An arginine stood out from a helix of the target, an HMA domain-containing protein, as a positive charge among acidic neighbours. Beyond it ran a loop bearing a glycine, a tyrosine and a glutamine. An antibody Fv was designed against this surface and then altered in rounds. Every structure and every change in binding described here came from a computational model of the interface, and none was measured.

Target sequence: MSIEFQVPDMTCGHCVKTITGAVNQAAPGATVTVDLPTHRVTVTGADDADKIEDAIRDAGYQPLPV

Starting design: VH: QVQLVQSGAEVKKPGASVKVSCKGSGYDFEYGRIHWVRQAPGQRLEWIGEITIGALKARYNQKFKGRVTLTVDISASTAYMELSSLRSEDTAVYYCAREEKGIYAFDIWGQGTLVTVSS VL: DVVMTQSPLSLPVTPGEPASISCRSSQSLQTFSGKYRLNWYLQKPGQSPQLLIYGASNRASGVPDRFSGSGSGTDFTLKISRVEAEDVGVYYCMQDFGIIYTFGQGTKVEIK

Predicted complex (target, then binder):
């Protein structure tokens, strides 16, 4: 099962690194895939979407559901 | 007890800037977000922006981007909103509010700061 | 921006009677986990707003059980089962779903 967010304010490579790091801390062992042109973050190997959302928000970004 | 206490009322001329402070107490200030919301006389509430304190990262309503700056002094448990190039339309009560983690709603609000812009 | 539309804008009530306030959003407020990003605030005369309902239907701490929220998708309702004199003020719905947070116009509840 995959958890997916749109993160419109993720606009650069630095943003990608920050968000990926935050998600990895919140869901160790999960796979994080980012598509920067569409501002999409896909997380597989995790089952707590609220925790992932909180991690992205704690990094200072606004995650939107897809 | 959790509270947010704001600085006092301000009277400003058009073109000036104002900086409103918002001091938090009774909770771990460095974790979470502080939002800023204003209300012009007789108008609805309007979201200005937020600062994620631990990340030192602000997000702004595009209506105010370029004129508003949100900052924080973590050692003083104080958030600040600075609004520049003031116009008479900026006359409003400005509130800070804490976002309750997990529910994302604004559970604690400051008392409000009246900013009056007049020539 | 997500547009929030409240009705009615003015609601005169008799104490002890029920009141109902509608809020409609220009797009669905449903999250991935099926929750709704819709909150209700009350601004009593001369006071800061206070949180009543979060997530469309959850009462905030200390809020009396005469307040309830319901709805889904784009249509949400706040109900007061028995209005009391201290319930007067302006009620706002707010969405924290989009990139920009927005409030409804407000519904002024007053004793008639």
């Amino acid at each position: 099962m995959s958890i997916e967010f749109q993160v419109p304010d993720m606009t650069c490579g630095h943003c990608v690194k920050t968000i990926t790091g935050a998600v990895n801390q919140a869901a160790p062992g999960a796979t994080v895939t980012v598509d920067l042109p569409t501002h999409r973050v896909t997380v597989t190997g995790a089952d707590d979407a609220d925790k992932i959302e909180d991690a992205i928000r704690d990094a200072g970004y606004q995650p939107l559901p897809v | 007890q959790v509270q947010l206490v704001q600085s006092g009322a301000e009277v400003k001329k058009p073109g000036a800037s104002v900086k409103v402070s918002c001091k938090g107490s009774g909770y771990d200030f460095e974790y979470g977000r502080i939002h800023w919301v204003r209300q012009a006389p007789g108008q609805r509430l309007e979201w200005i922006g937020e600062i994620t304190i631990g990340a030192l990262k602000a997000r702004y309503n595009q209506k105010f981007k370029g004129r508003v700056t949100l900052t924080v002094d973590i050692s003083a448990s104080t958030a600040y909103m600075e609004l520049s190039s003031l116009r008479s339309e900026d006359t409003a009560v400005y509130y800070c509010a804490r976002e309750e983690k997990g529910i994302y709603a604004f559970d604690i609000w400051g008392q409000g700061t009246l900013v009056t812009v007049s020539s | 921006d997500v547009v929030m539309t409240q009705s009615p804008l003015s609601l005169p009530v008799t104490p002890g009677e029920p009141a109902s306030i509608s809020c409609r959003s220009s797009q669905s407020l449903q999250t991935f986990s099926g929750k709704y990003r819709l909150n209700w605030y009350l601004q009593k005369p001369g006071q800061s707003p206070q949180l009543l309902i979060y997530g469309a239907s959850n009462r905030a701490s200390g809020v009396p059980d005469r307040f309830s929220g319901s709805g889904s998708g784009t249509d949400f309702t706040l109900k007061i089962s028995r209005v009391e004199a201290e319930d007067v003020g302006v009620y706002y719905c707010m969405q924290d779903f989009g990139i920009i947070y927005t409030f409804g116009q407000g519904t002024k509840v007053e004793i008639k």

Numbering is sequential along each chain. Binder residues carry the label VH or VL, and unlabelled residues belong to the target.

Round 1 changed VH arginine 59 to leucine in CDR-H2, where the arginine rested against the target's Gln62. The variant scored far below the starting design. Leucine still touched Gln62, and VL gained contacts along that loop, but VH Arg33 lost its hydrogen bonds to Gln62 and the Tyr61 backbone, and VH Ala55 left Ala59. The arginine may have helped position its neighbours.

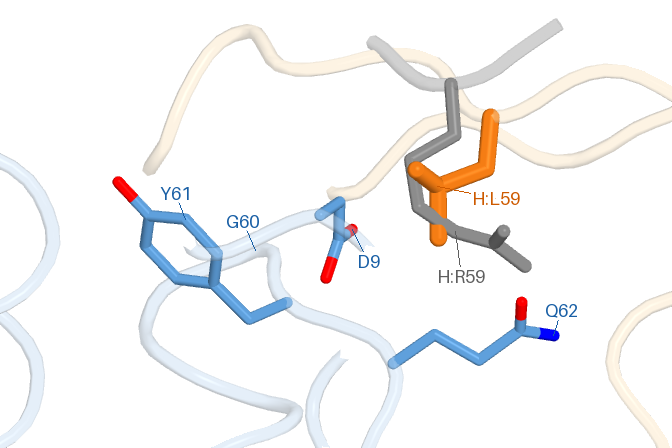
VH arginine 59 to leucine, with the old side chain gray, the new one orange, and target Asp9, Gly60, Tyr61 and Gln62 blue. Throughout, dashed lines are the polar contacts of just the one model drawn; a bond that most other predictions lack is treated as absent in the text.

Round 2 took the same neighbour of Gln62 and changed VH arginine 59 to tyrosine. This also scored far below the start, and the model could not place the binder reliably. Together, the two replacements suggested that the position favored a long, flexible, charged side chain.

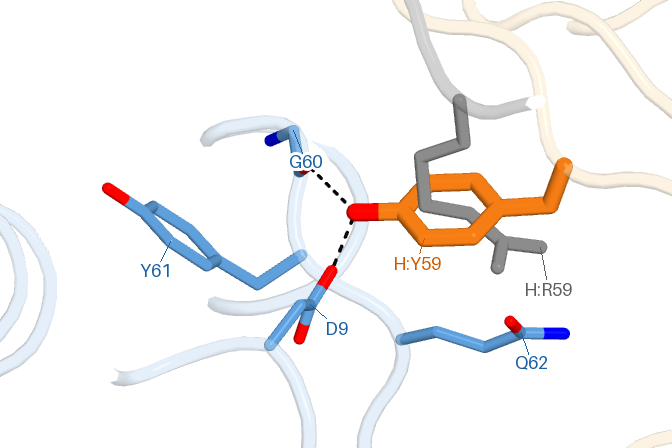
VH arginine 59 to tyrosine, beside target Asp9, Gly60, Tyr61 and Gln62.

Round 3 changed VH glycine 54 to lysine, at a CDR-H2 position with no lasting contact with the target. It scored above the start and became the best design so far. The lysine found no steady partner either, and VH Arg33 lost its hydrogen bonds to Tyr61 and Gln62, so the contacts did not explain the gain. Losing those bonds was therefore unlikely to account for round 1 by itself.

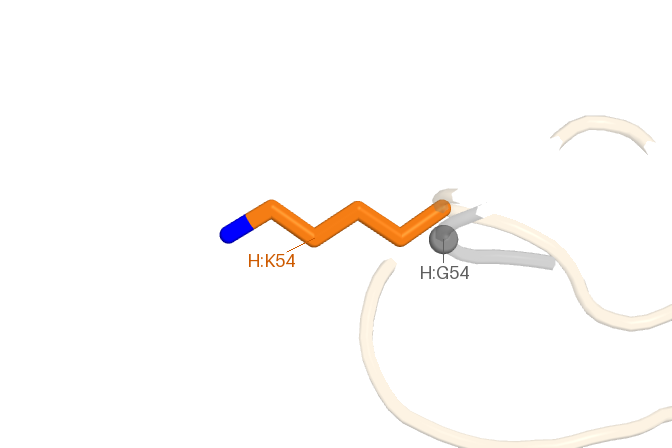
VH glycine 54 to lysine, with no target residue near enough to be drawn.

Round 4 combined VH arginine 33 to asparagine, VH tyrosine 104 to histidine and VL tyrosine 101 to isoleucine. The arginine, in CDR-H1, had lain against Arg57, hydrogen-bonded to its backbone and formed a salt bridge with Asp58. VH Tyr104, in CDR-H3, had bonded to Asp54 and leaned on Arg57, while VL Tyr101, in CDR-L3, had bonded to Arg57 and Gln62.

The combination scored far below the best design so far. VH Asn33 only grazed Arg57, VH His104 shifted to Asp50 and Glu53, and VL Ile101 held no stable contact. Shortening several side chains around Arg57 probably loosened the fit, although no single replacement could be blamed.

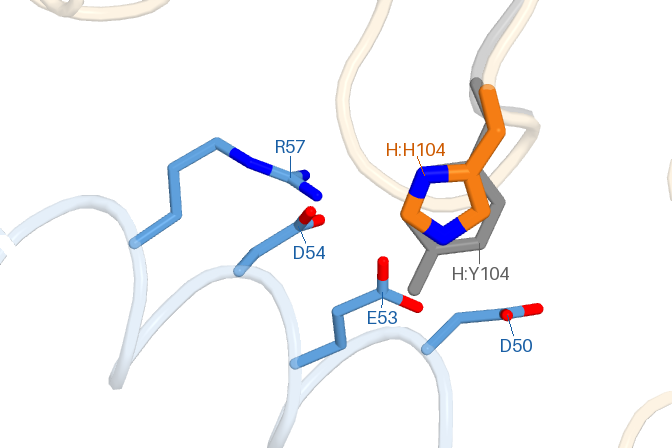
VH tyrosine 104 to histidine near target Asp50, Glu53, Asp54 and Arg57, with the old binder laid onto the new pose.

Round 5 changed VL phenylalanine 97 to leucine in CDR-L3, where the ring had met Pro65. The replacement scored above the best design so far and was kept. Leucine preserved the proline contact, and its backbone gained a hydrogen bond to Gln62. A smaller nonpolar side chain may have let the main chain settle closer.

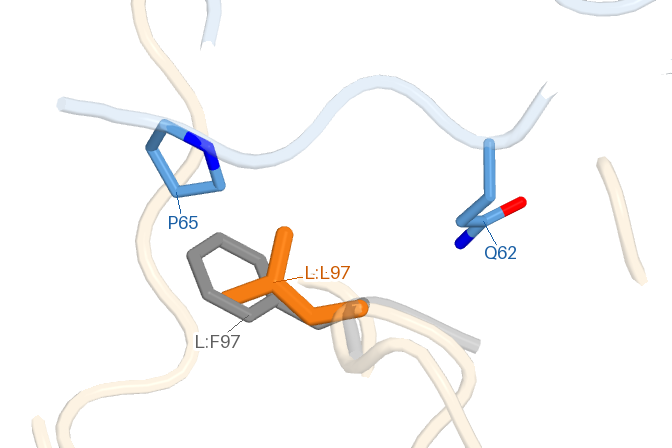
VL phenylalanine 97 to leucine, with target Gln62 and Pro65.

Round 6 changed VH arginine 33 to glutamine. In this design the arginine lay against Arg57, despite their like charges, and bonded to its backbone. The result scored below the best design so far. Glutamine kept the hydrogen bond and removed the repulsion but gave up the packing, a trade that did not by itself explain the drop.

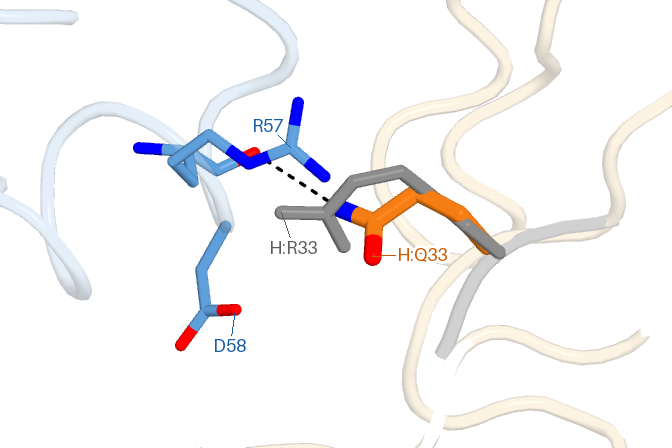
VH arginine 33 to glutamine, beside target Arg57 and Asp58.

Round 7 brought together VH lysine 57 to arginine, VL phenylalanine 32 to leucine and VL tyrosine 101 to phenylalanine. The lysine, in CDR-H2, had run along Gly60 and Tyr61 and bonded to the Gly60 backbone. VL Phe32, in CDR-L1, had touched Ile3 and Ala49, and VL Tyr101 had hydrogen-bonded to Arg57 and Gln62.

This variant scored above the best design so far, and all three replacements were carried forward. VH Arg57 kept the lysine's contacts and also reached the Asp9 backbone, as its broad guanidinium group might allow. VL Leu32 sat among the nonpolar Phe5, Ala49 and Pro65. VL Phe101 lost the hydrogen bonds but stayed against Gln62. The contribution of each replacement remained unresolved.

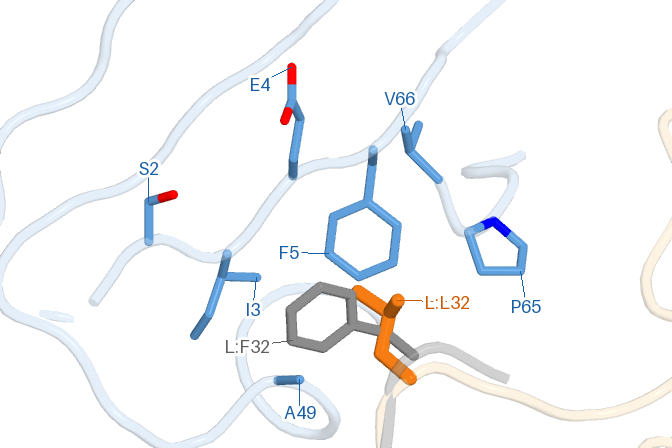
VL phenylalanine 32 to leucine, among target residues including Ile3, Phe5, Ala49 and Pro65.

Round 8 changed VH arginine 33 to alanine, removing a side chain that contacted Arg57 and paired with Asp58. It scored about level with the best design so far and was not adopted. Alanine made no steady contact, but VH Arg57 gained a hydrogen bond to Tyr61, and VH Arg59 gained one to Gln62. These bonds and the relief of repulsion may have offset the loss. Why glutamine had fared worse was unclear, though it had been tested in an earlier design.

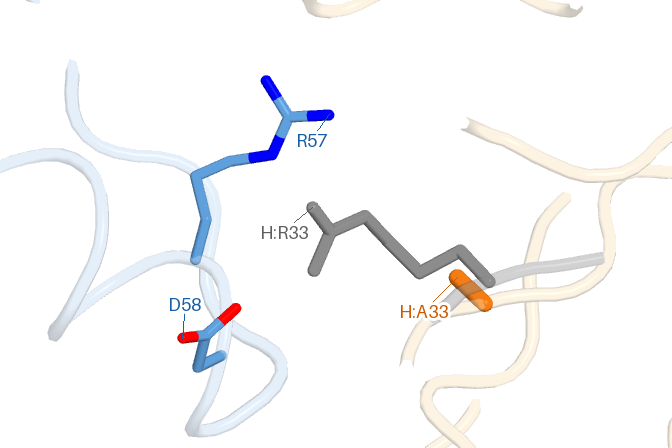
VH arginine 33 to alanine, beside target Arg57 and Asp58.

Round 9 combined VH arginine 33 to tyrosine, VH arginine 57 to glutamine and VL arginine 37 to lysine. The first arginine had engaged Arg57 and Asp58, the second had bonded to the backbones of Asp9 and Gly60, and the third, in CDR-L1, had formed a salt bridge with Glu53. The variant scored far below the best design so far. No dependable bound arrangement emerged, so the effects of added bulk, lost charge and shorter reach could not be separated.

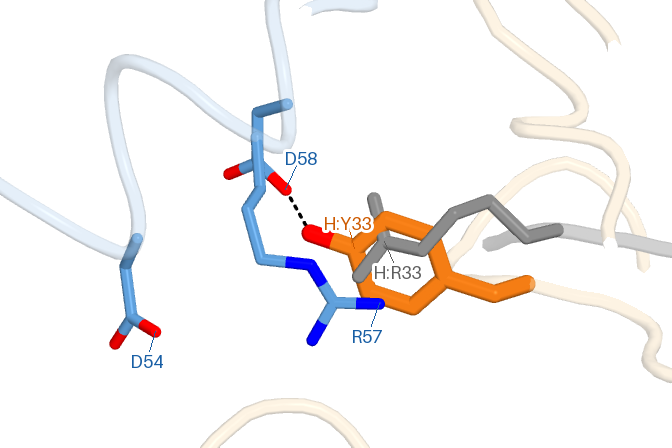
VH arginine 33 to tyrosine, with target Asp54, Arg57 and Asp58.

Round 10 altered only the partner of Glu53, changing VL arginine 37 to leucine. It too scored far below the best design so far, and the binder's placement became uncertain. Leucine cannot pair with a carboxylate, which suggested that this salt bridge was an anchor of the modelled interface.

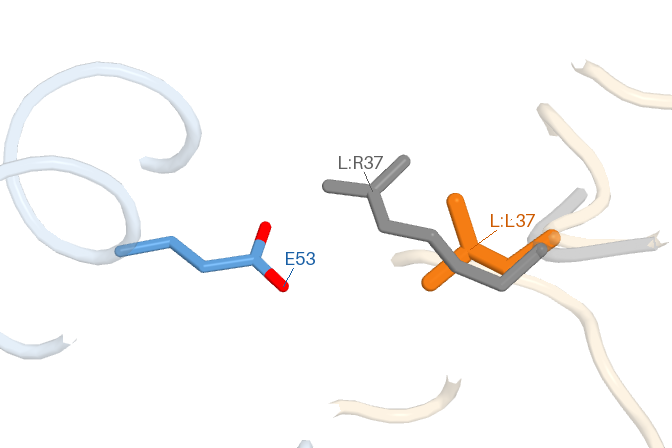
VL arginine 37 to leucine near target Glu53, with the variant laid onto the earlier design's pose.

Round 11 changed VL lysine 35 to leucine in the same loop, where the lysine had formed a salt bridge with Asp50. The replacement scored below the best design so far. Leucine merely brushed the aspartate, so the lost charge pair was the likely cost, although a smaller one than at Glu53.

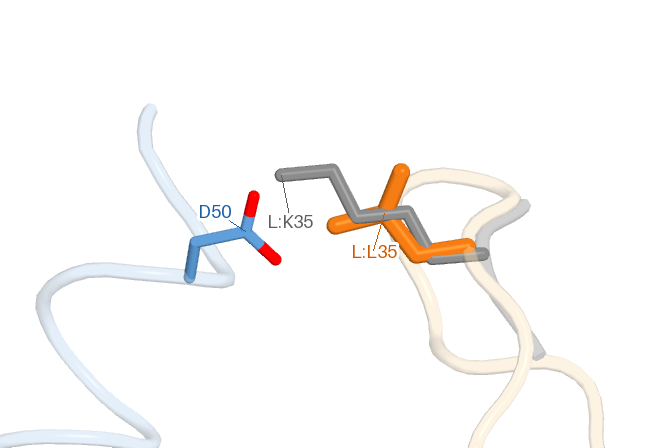
VL lysine 35 to leucine, beside target Asp50.

Round 12 joined VH threonine 52 to asparagine, VH tyrosine 104 to histidine and VL phenylalanine 101 to histidine. The threonine, in CDR-H2, had fitted against Asp58 and Gly60, the tyrosine had engaged Asp54 and Arg57, and the phenylalanine had rested on Gln62.

Together they scored far below the best design so far. VH Asn52 bonded to the backbones of Arg57 and Asp58, and VH His104 to Asp54 and Arg57. However, VL His101 scarcely reached Gln62, VH Ala55 left Ala59, and a salt bridge between VH Glu50 and Arg57 disappeared. New hydrogen bonds apparently did not repay the lost packing and charge pairing, perhaps because polar groups must shed water to form them.

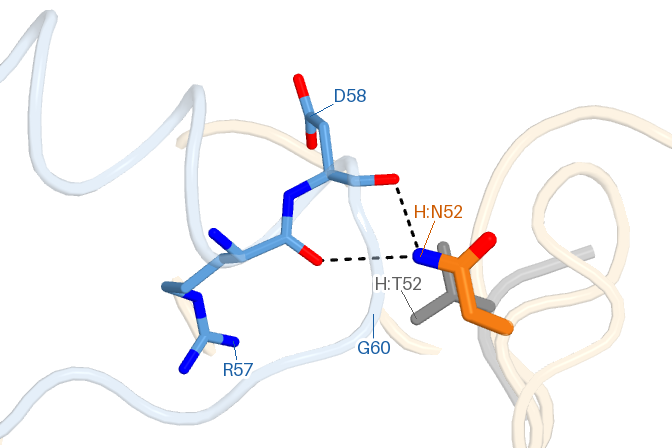
VH threonine 52 to asparagine, with target Arg57, Asp58 and Gly60.

Round 13 changed VH arginine 57 to tyrosine, VL leucine 32 to phenylalanine and VL aspartate 96 to glutamate. The arginine had bonded to the Asp9 and Gly60 backbones, the leucine had touched Phe5, Ala49 and Pro65, and the aspartate, in CDR-L3, had bonded through its backbone to Gln62.

The set scored below the best design so far. VL Glu96 kept its backbone bond and added a salt bridge with Arg57, while VL Phe32 traded Pro65 for Met1 and Ile3. VH Tyr57 stayed against Gly60 and Tyr61 without the arginine's hydrogen bonds. Those losses may have outweighed the new charge pair, but none was tested alone.

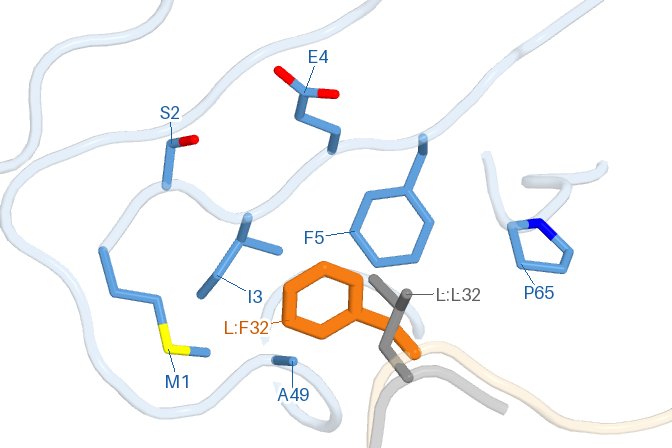
VL leucine 32 to phenylalanine, among target residues including Met1, Ile3, Phe5, Ala49 and Pro65.

Round 14 changed VH lysine 101 to arginine in CDR-H3, where the lysine paired with Asp58. The variant scored about the same as the best design so far, so lysine stayed. Arginine preserved the salt bridge and added packing against the aspartate, suggesting that either positive side chain could serve.

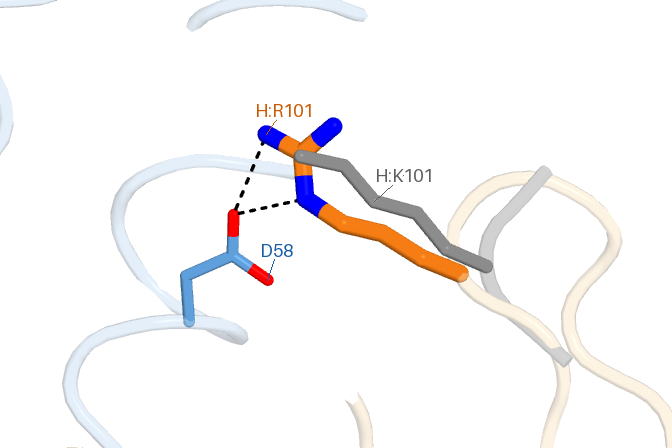
VH lysine 101 to arginine, beside target Asp58.

Round 15 combined VH threonine 52 to asparagine, VH alanine 55 to tyrosine and VL glycine 98 to asparagine. In CDR-H2, the threonine had touched Asp58 and Gly60, and the alanine had touched Ala59. The glycine's backbone, in CDR-L3, had bonded to Gln62. This design scored far below the best design so far, and the model found no convincing way to seat it. Each replacement enlarged a small residue close to the target, making crowding a plausible cause.

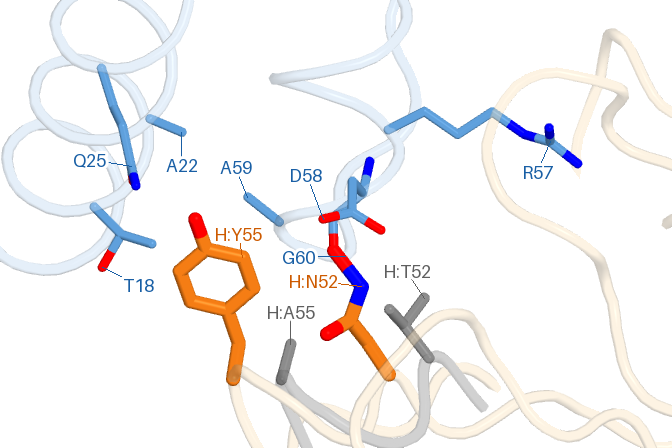
VH alanine 55 to tyrosine and VH threonine 52 to asparagine, with target residues including Arg57, Asp58, Ala59 and Gly60.

Round 16 changed VH glutamate 50 to proline in CDR-H2, where the glutamate had formed a salt bridge with Arg57. It scored below the best design so far. Proline made no lasting contact, and the positive VL Arg37 now lay close to Arg57. The target arginine had probably lost a useful countercharge, though proline might also have strained the backbone.

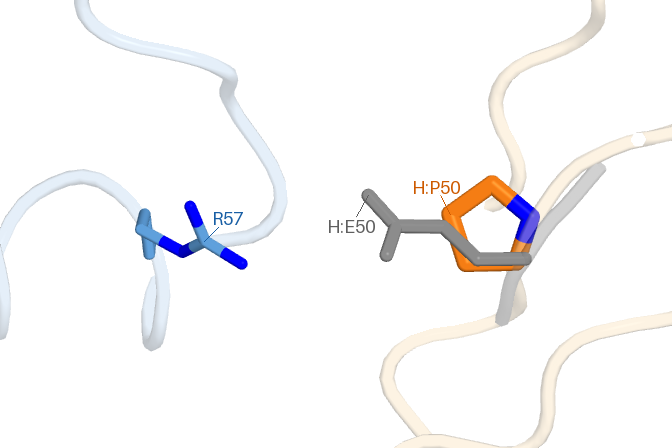
VH glutamate 50 to proline, beside target Arg57.

Round 17 changed VL leucine 97 to isoleucine, at the position that touched Pro65 and bonded through its backbone to Gln62. The replacement scored roughly even with the best design so far, and leucine was retained. Isoleucine kept the proline contact but not the hydrogen bond. The gain in round 5 may thus have owed more to a smaller aliphatic side chain than to that bond.

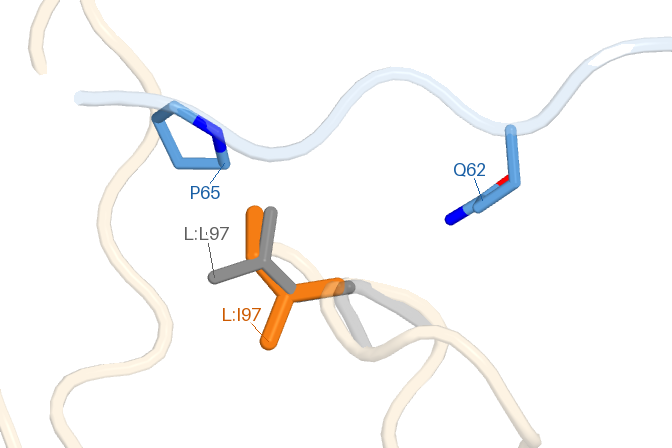
VL leucine 97 to isoleucine, with target Gln62 and Pro65.

The best design overall was the one from round 7, which scored far above the start and had a confidently predicted interface. It carried VH glycine 54 to lysine, VH lysine 57 to arginine, VL phenylalanine 32 to leucine, VL phenylalanine 97 to leucine and VL tyrosine 101 to phenylalanine.

Final design: VH: QVQLVQSGAEVKKPGASVKVSCKGSGYDFEYGRIHWVRQAPGQRLEWIGEITIKALRARYNQKFKGRVTLTVDISASTAYMELSSLRSEDTAVYYCAREEKGIYAFDIWGQGTLVTVSS VL: DVVMTQSPLSLPVTPGEPASISCRSSQSLQTLSGKYRLNWYLQKPGQSPQLLIYGASNRASGVPDRFSGSGSGTDFTLKISRVEAEDVGVYYCMQDLGIIFTFGQGTKVEIK

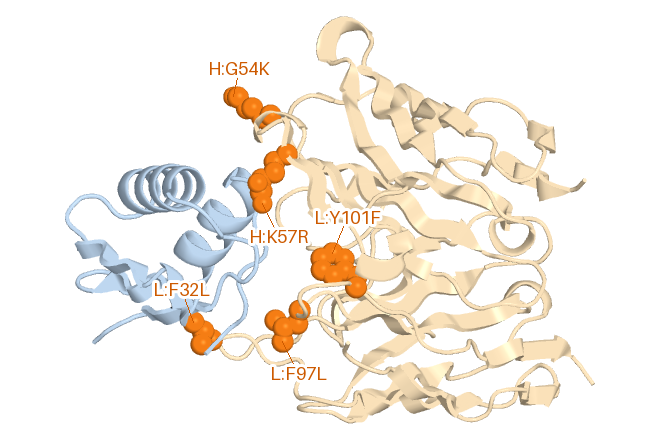
The final complex, with the target pale blue, the binder pale orange and the side chains that differ from the start as orange spheres.

The predictions favored a binder that matched the charges along the target's helix. Positive side chains faced the acids, most importantly VL Arg37 at Glu53, along with VL Lys35 at Asp50 and lysine or arginine at VH 101 for Asp58. The target's Arg57 was met by the acidic VH Glu50 and VH Glu99 and by the ring of VH Tyr104. VH Arg33, despite its contacts, could give way to alanine.

Along the following target loop, the predictions favored arginine at VH 59, and leucine or isoleucine at VL 97 against Pro65. Arginine at VH 57 for backbone hydrogen bonds, leucine at VL 32 for the nonpolar patch and phenylalanine at VL 101 against Gln62 were favored as a group, and lysine at VH 54 helped for no evident reason. The predictions argued against nonpolar replacements for the partners of Asp50 and Glu53, and against proline at VH 50. On the less direct evidence of combined replacements, they also argued against shrinking the rings at VH 104 and VL 101 or enlarging the small residues at VH 52, VH 55 and VL 98.